The starting design is an antibody Fv directed at a bacterial protein, the sulfur carrier subunit of molybdopterin synthase.

Target sequence: MKILYFAWLRSKIGVPTETVDLPAEVATVGDLVEWLKTRSPRHAEALANSKVVKVAVNQEHVPYDHPIAATDEVALFPPVTGG

Starting design: VH: EVQLVESGGGLVQPGGSLRLSCAASGFTFTDYFMNWVRQAPGKGLEWVGEIIKPSNDDTTHYAESVKGRFTISRDDSKNSLYLQMNSLKTEDTAVYYCARENDTDDDDGDYEYGLDPWGQGTTVTVSS VL: DIVMTQTPLSLSVTPGQPASISCKSSQSFGLKIMLHAFNWVLQKPGQSPQRLIYEVSNRASGVPDRFSGSGSGTDFTLKISRVEAEDVGVYYCMQSISLPTFGQGTKLEIK

This is the structural model for those sequences.
């Protein structure tokens, strides 16, 4: 799975992208975000408040209960102003 | 007021090494990602690599054409960016620019990406 | 790598006439945040590159209002409403969604 980070998420985590091997127990966007928090203190800090972390799967905005697959591209970003 | 000044360019033989420097001023250097971009004579712009903020790892990323031969580093006490070039090839002949990656901090919601400003460049010639 | 393809590669324009430069991306900018990563860069003769347009359509400081950018998805356009002698140079589109890449450049000359 390829993960893209934008804006202050990119800065706090310290990389624009990463490739991860998705654990079998991670089935939804919410599961993924919680699992990413365990990867480092930087991930935990950056992803602490889900209200300010939006998620897109294959360039489509999705809720946290959306299912994910190992071949998906997931983008994490803050709320974007101006539409 | 924001300035980037490259130095260290010169003539070197194939297989040789050279170290480029970029002196930064007029901004908080530690808040920004820094980039190297090159331009071969009569050609377009080619991104060379980046180094992120001085945090846990000083993580670097490179264009495939320079991976394993080039190393980017930064010295935040001197507000300086470096490019160590090893195993130089004639294809590495170019003007080398340093560039600041635009503000990606967490101040507000108006995020912009891209390279601003650029330095004046330093010329590297790899020739026998 | 995301490939940025510019057309035309060269323009020769009579002063006062409009100019238009196209940039096509191999990857769609399907999220609004991705548009923040699309820029135009100008390199005037004998000078270093300088930012011209950021976030698709926003002019950098000091850029005249005769320059405008637009686009979405894979297709982006830079327009100059009335070309002046000072506009000569090479125009590059670029993306920073991931590792930065540039278009081939479009050389603008005065006829």
């Amino acid at each position: 799975m390829k993960i893209l980070y934008f804006a202050w998420l990119r800065s706090k985590i310290g990389v624009p992208t990463e490739t991860v091997d998705l654990p079998a127990e991670v089935a939804t966007v919410g599961d993924l975000v919680e699992w990413l928090k365990t990867r480092s203190p930087r991930h935990a800090e950056a992803l602490a408040n889900s209200k300010v972390v939006k998620v897109a799967v294959n360039q489509e905005h999705v809720p946290y209960d959306h299912p994910i697959a190992a071949t998906d591209e997931v983008a994490l970003f803050p709320p974007v102003t101006g539409g | 007021e924001v300035q980037l000044v490259e130095s260290g360019g010169g003539l070197v033989q194939p297989g040789g090494s050279l170290r480029l420097s970029c002196a930064a001023s007029g901004f908080t250097f530690t808040d920004y990602f820094m980039n190297w971009v090159r331009q071969a004579p009569g050609k377009g712009l080619e991104w060379v690599g980046e180094i992120i903020k001085p945090s846990n790892d000083d993580t670097t990323h490179y264009a495939e054409s320079v991976k394993g031969r080039f190393t980017i580093s930064r010295d935040d006490s001197k507000n300086s960016l470096y490019l160590q070039m090893n195993s130089l090839k004639t294809e590495d002949t170019a003007v080398y620019y340093c560039a600041r990656e635009n503000d990606t901090d967490d101040d507000d919601g108006d995020y912009e990406y891209g390279l601003d400003p650029w330095g004046q460049g330093t010329t590297v010639t790899v020739s026998s | 790598d995301i490939v940025m393809t510019q057309t035309p590669l060269s323009l020769s324009v009579t002063p006062g006439q409009p100019a238009s430069i196209s940039c096509k991306s191999s990857q769609s900018f399907g999220l609004k945040i991705m548009l923040h990563a699309f820029n135009w860069v100008l390199q005037k003769p004998g000078q270093s590159p300088q930012r011209l347009i950021y976030e698709v359509s926003n002019r950098a400081s000091g850029v005249p209002d005769r320059f405008s950018g637009s686009g979405s998805g894979t297709d982006f356009t830079l327009k100059i409403s009335r070309v002046e002698a000072e506009d000569v140079g090479v125009y590059y589109c670029m993306q920073s969604i991931s590792l930065p890449t540039f278009g081939q450049g479009t050389k603008l000359e005065i006829k």

Numbering runs sequentially along each chain. On CDR-L1, light-chain Leu31, Ile33 and Met34 cover a patch formed by target Phe6, Ala56, Gln59 and Phe77. On CDR-H3, heavy-chain Tyr111 and Tyr113 gather around target Ala7, while heavy-chain Glu101 forms a salt bridge with target Arg10.

All structures and effects on binding here are a model's predictions, presumably reasonable but not measured. Each variant is compared with the working design, the best so far, and replaces it only by ranking better.

Q: Heavy-chain Asp106, in CDR-H3, has no stable contact with the target. What does Asp106Tyr do?

A: The ranking hardly moves. The tyrosine only grazes target Ala7 and Trp8, probably burying too little of its ring to matter.

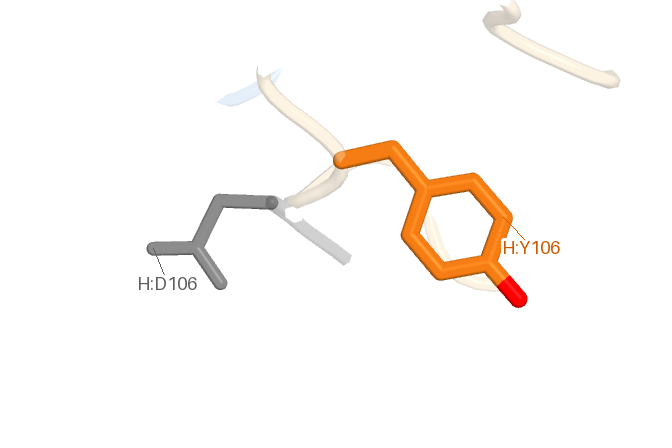
Heavy-chain Asp106Tyr, with the old side chain gray and the new one orange; target residues, blue in other close-ups, are too distant to appear. The close-ups each come from a single predicted structure, whose polar contacts are dashed; the text counts only contacts that most of the models share.

Q: Light-chain Ile33 rests against target Phe6 and Phe77. How does its isomer fare, in Ile33Leu?

A: It ranks far worse. No reliable pose emerges, so the new contacts are unknown. Isoleucine branches nearer the backbone than leucine, and the two aromatic rings may need that particular shape.

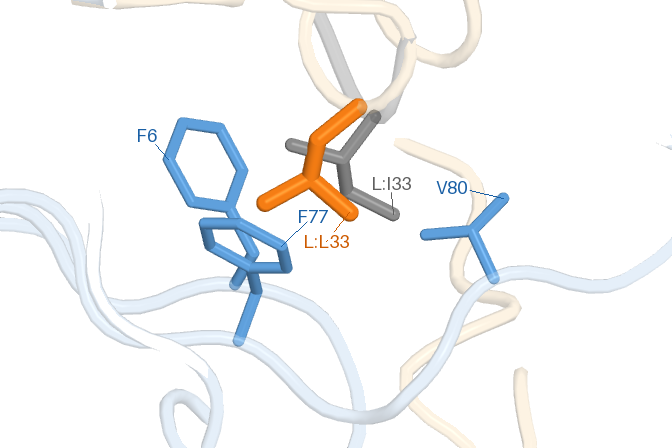
Light-chain Ile33Leu, overlaid on the earlier pose beside target Phe6, Phe77 and Val80.

Q: Light-chain Lys32 hydrogen-bonds to the backbone of target Gly82 and lies against Gly83. What happens with Lys32Gly?

A: Predicted binding is about the same. Glycine gives up both contacts, which suggests that this hold on the target's presumably flexible tail is worth little.

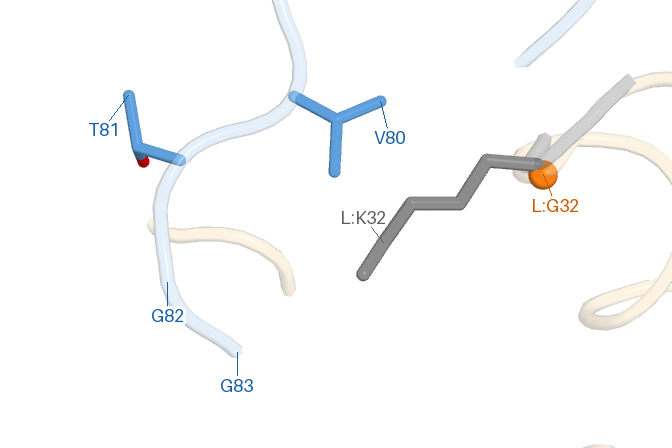
Light-chain Lys32Gly beside the target's tail, Val80 to Gly83.

Q: Heavy-chain Phe33, in CDR-H1, just brushes target Arg10. What comes of Phe33Thr?

A: The variant ranks level with the working design. Threonine makes no lasting contact, and the ring apparently contributes little here.

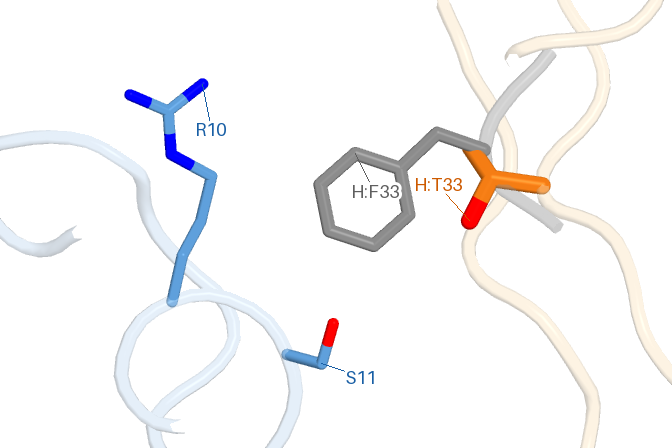
Heavy-chain Phe33Thr near target Arg10 and Ser11.

Q: Heavy-chain Thr104 skims target Ala7, Trp8 and Ser11, while the backbone of light-chain Gly30 hydrogen-bonds to target Gln59. What about heavy-chain Thr104Asp + light-chain Gly30Leu?

A: The pair is predicted to weaken binding, and its pose is uncertain. Glycine may let CDR-L1 bend in a way that leucine resists, but the two substitutions cannot be judged separately.

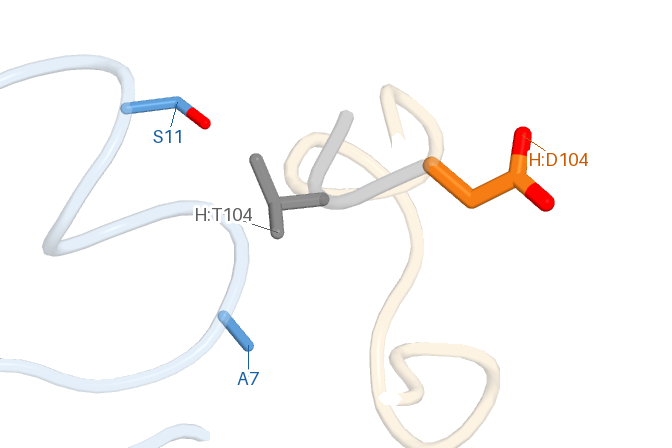
Heavy-chain Thr104Asp, overlaid on the earlier pose near target Ala7 and Ser11.

Q: Heavy-chain Tyr111 leans on target Ala7, Trp8 and Pro78. How does Tyr111Met compare?

A: It ranks about the same. Of those partners, methionine keeps only Ala7. A flexible hydrophobic side chain may suffice, or shifts elsewhere may compensate, such as a salt bridge from heavy-chain Asp57 to target Arg42.

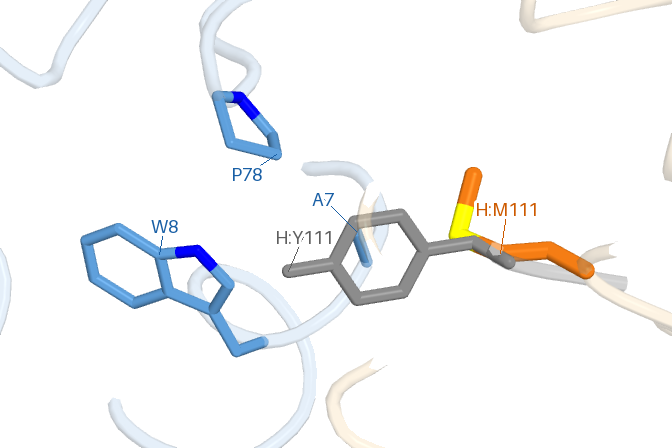
Heavy-chain Tyr111Met with target Ala7, Trp8 and Pro78.

Q: Light-chain Lys32 still reaches target Gly82 and Gly83. What if Lys32Met keeps a long side chain but removes the charge?

A: No real change is predicted. Methionine, like glycine, lets go of the tail, reinforcing the inference that the lysine's contacts are dispensable.

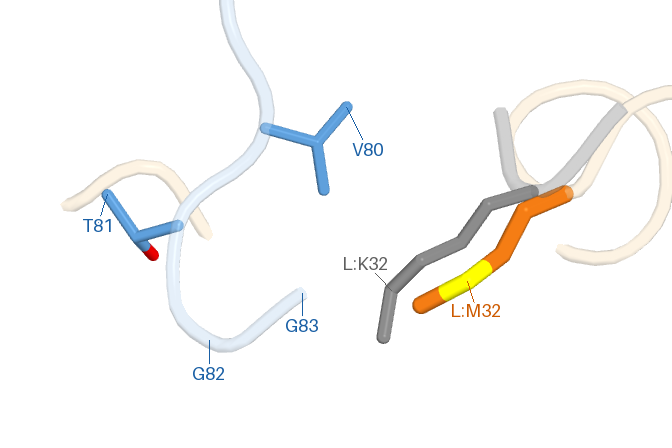
Light-chain Lys32Met alongside target Val80 to Gly83.

Q: Light-chain Leu99, in CDR-L3, has no consistent partner on the target. What does Leu99Tyr bring?

A: It ranks far better and becomes the working design. Tyrosine settles against target Pro16. Aromatic rings pair well with proline, so this probably adds an anchor beyond leucine's reach. Heavy-chain Phe33 and Asn56 also pick up contacts with target Ser11.

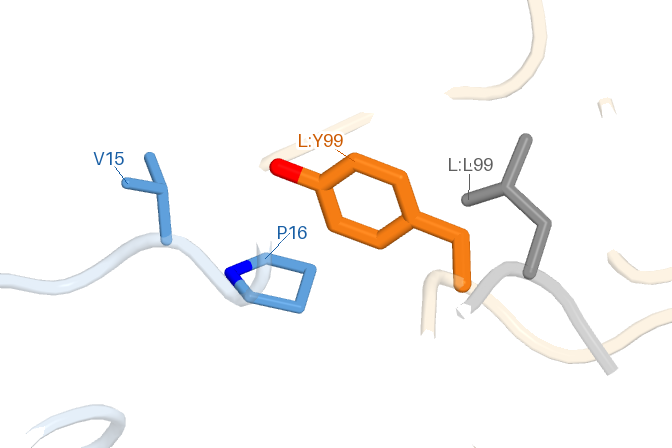
Light-chain Leu99Tyr with target Val15 and Pro16.

Q: Light-chain Ala37, in CDR-L1, also lacks a regular contact. How does Ala37Arg fare?

A: It is predicted to strengthen binding and is carried forward. The arginine sits near target Arg10, where like charges should repel, so its own contacts do not explain the result. The benefit may be indirect, since heavy-chain Asp105 now rests on target Trp8.

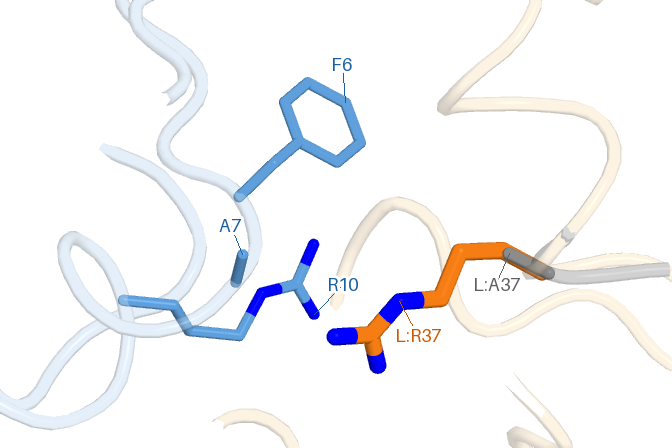
Light-chain Ala37Arg near target Phe6, Ala7 and Arg10.

Q: Heavy-chain Thr104 lightly touches target Ala7 and Trp8, and light-chain Arg37 neighbors target Arg10. What follows from heavy-chain Thr104Asp + light-chain Arg37Tyr?

A: The ranking holds steady, so neither is kept. Aspartate stays at the fringe, while tyrosine lies against target Phe6 and Arg10 and hydrogen-bonds to the Ala7 backbone. The two effects could be small or could cancel. That Thr104Asp is tolerated here hints that light-chain Gly30Leu caused the earlier pair's setback.

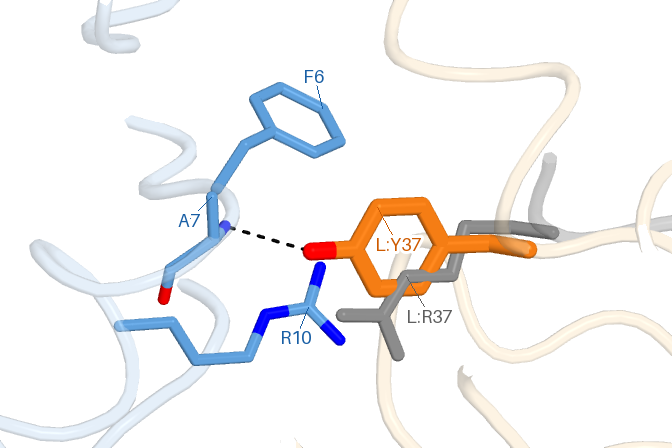
Light-chain Arg37Tyr with target Phe6, Ala7 and Arg10.

Q: Heavy-chain Phe33 now sits against target Ser11, while light-chain His36 has no settled contact. What about heavy-chain Phe33Asp + light-chain His36Met?

A: This variant ranks better, and both substitutions join the working design. Aspartate makes no stable contact, but methionine reaches target Val80, and heavy-chain Asp57 gains a salt bridge to target Arg42. Extending the hydrophobic surface of CDR-L1 is a plausible reason, though neither substitution is tested alone.

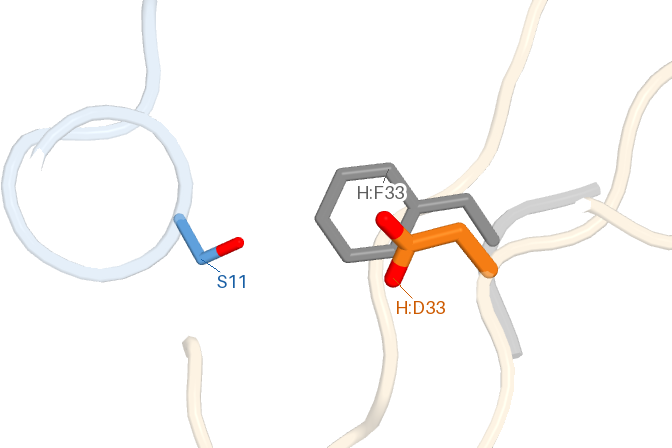
Heavy-chain Phe33Asp near target Ser11.

Q: Light-chain Ser28 hydrogen-bonds to target Gln59 through both backbone and side chain. What does Ser28Ala do?

A: Predicted binding is essentially unchanged, and serine stays. Alanine retains the backbone bond, so the hydroxyl seems optional.

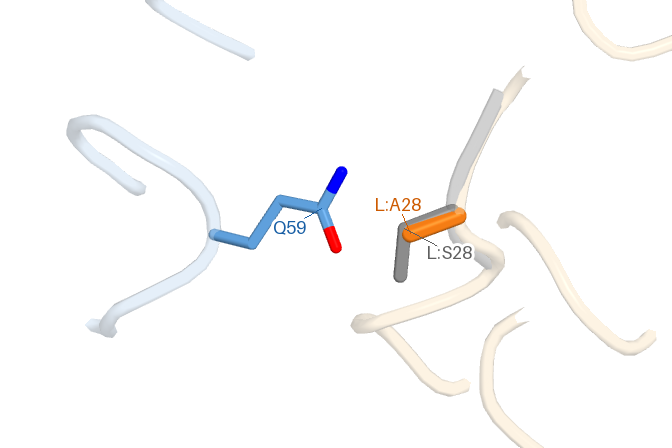
Light-chain Ser28Ala beside target Gln59.

Q: Heavy-chain Tyr111 contacts target Ala7 and Pro78, and light-chain Met36 meets target Val80. How does heavy-chain Tyr111Gly + light-chain Met36Leu compare?

A: The pair is predicted to weaken binding greatly. Neither new residue holds on to the target, and heavy-chain Asp107 loses target Trp8. Glycine may leave a gap and loosen CDR-H3, while leucine may lack methionine's reach. Either or both could be responsible.

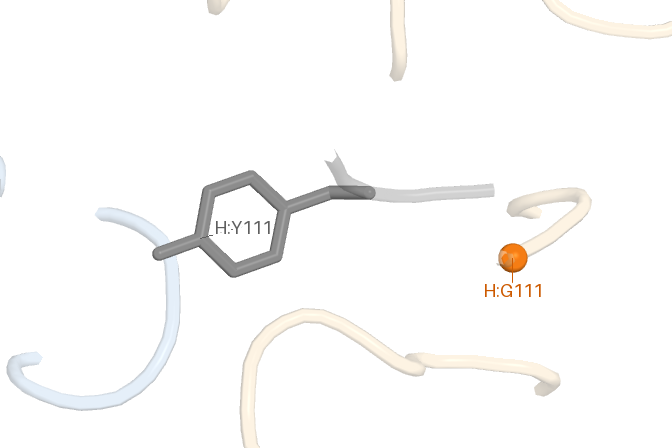
Heavy-chain Tyr111Gly, with no target residue near enough to be drawn.

Q: Light-chain Arg37 remains close to target Arg10. What does Arg37Tyr do by itself?

A: It ranks far worse. Tyrosine again meets target Phe6, Arg10 and the Ala7 backbone, attractive contacts that do not explain the drop. The cost may lie elsewhere, as heavy-chain Asn56, Asp57 and His61 all lose contacts. The earlier, neutral variant included heavy-chain Thr104Asp and came from a different working design, so context probably matters.

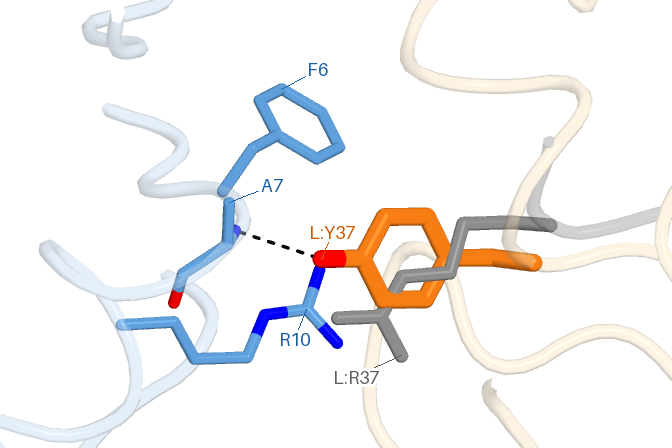
Light-chain Arg37Tyr beside target Phe6, Ala7 and Arg10.

Q: Heavy-chain Asn56 touches target Ser11, and heavy-chain Asp107 both rests on and hydrogen-bonds to target Trp8. What happens with Asn56Leu + Asp107Val?

A: Binding is predicted to weaken sharply. Leucine contacts target Ser11 and Lys12, valine moves over to target Pro78 and Val80, and heavy-chain Gly109 loses its backbone bonds to target Thr81. The new hydrophobic contacts probably fail to repay the lost polar ones, though the blame cannot be divided.

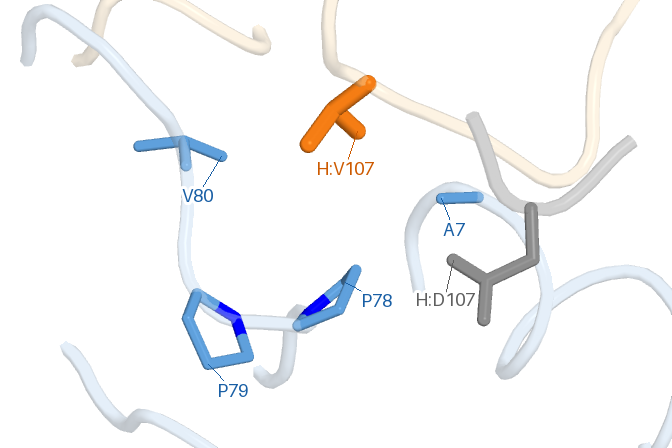
Heavy-chain Asp107Val with target Ala7, Pro78, Pro79 and Val80.

The best design overall carries heavy-chain Phe33Asp and light-chain His36Met + Ala37Arg + Leu99Tyr. It ranks far better than the start, and its interface is predicted with confidence.

Final design: VH: EVQLVESGGGLVQPGGSLRLSCAASGFTFTDYDMNWVRQAPGKGLEWVGEIIKPSNDDTTHYAESVKGRFTISRDDSKNSLYLQMNSLKTEDTAVYYCARENDTDDDDGDYEYGLDPWGQGTTVTVSS VL: DIVMTQTPLSLSVTPGQPASISCKSSQSFGLKIMLMRFNWVLQKPGQSPQRLIYEVSNRASGVPDRFSGSGSGTDFTLKISRVEAEDVGVYYCMQSISYPTFGQGTKLEIK

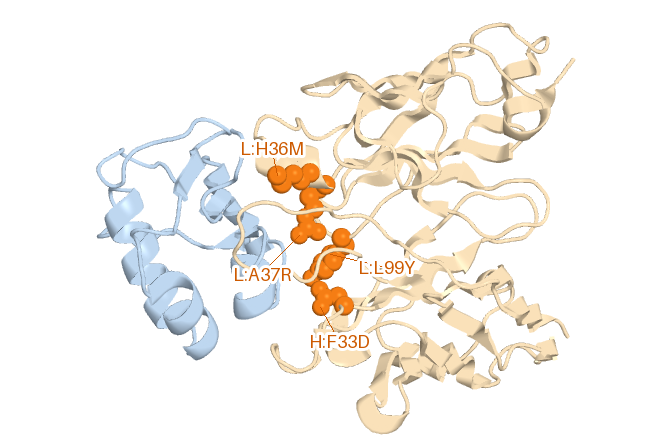
The final complex, with the target pale blue, the binder pale orange and side chains that differ from the start as orange spheres.

Against this target, the predictions favor a closely fitted hydrophobic CDR-L1. Light-chain Ile33 sits on target Phe6 and Phe77, supported by light-chain Leu31 and Met34, with Met36 extending to target Val80. They also favor an aromatic ring at light-chain position 99, against target Pro16, and arginine at light-chain position 37, for reasons that remain unclear. The heavy chain supplies a more polar edge, with Asp105 and Asp107 around target Trp8, Asn56 at target Ser11 and Asp57 paired with target Arg42.

Light-chain positions 28 and 32 and heavy-chain positions 33 and 106 appear tolerant. The predictions argue against light-chain Ile33Leu and, in the final setting, light-chain Arg37Tyr. On the less certain evidence of paired substitutions, they also discourage bulk at light-chain Gly30, shortening light-chain Met36, stripping the side chain from heavy-chain Tyr111, and making heavy-chain Asn56 and Asp107 hydrophobic.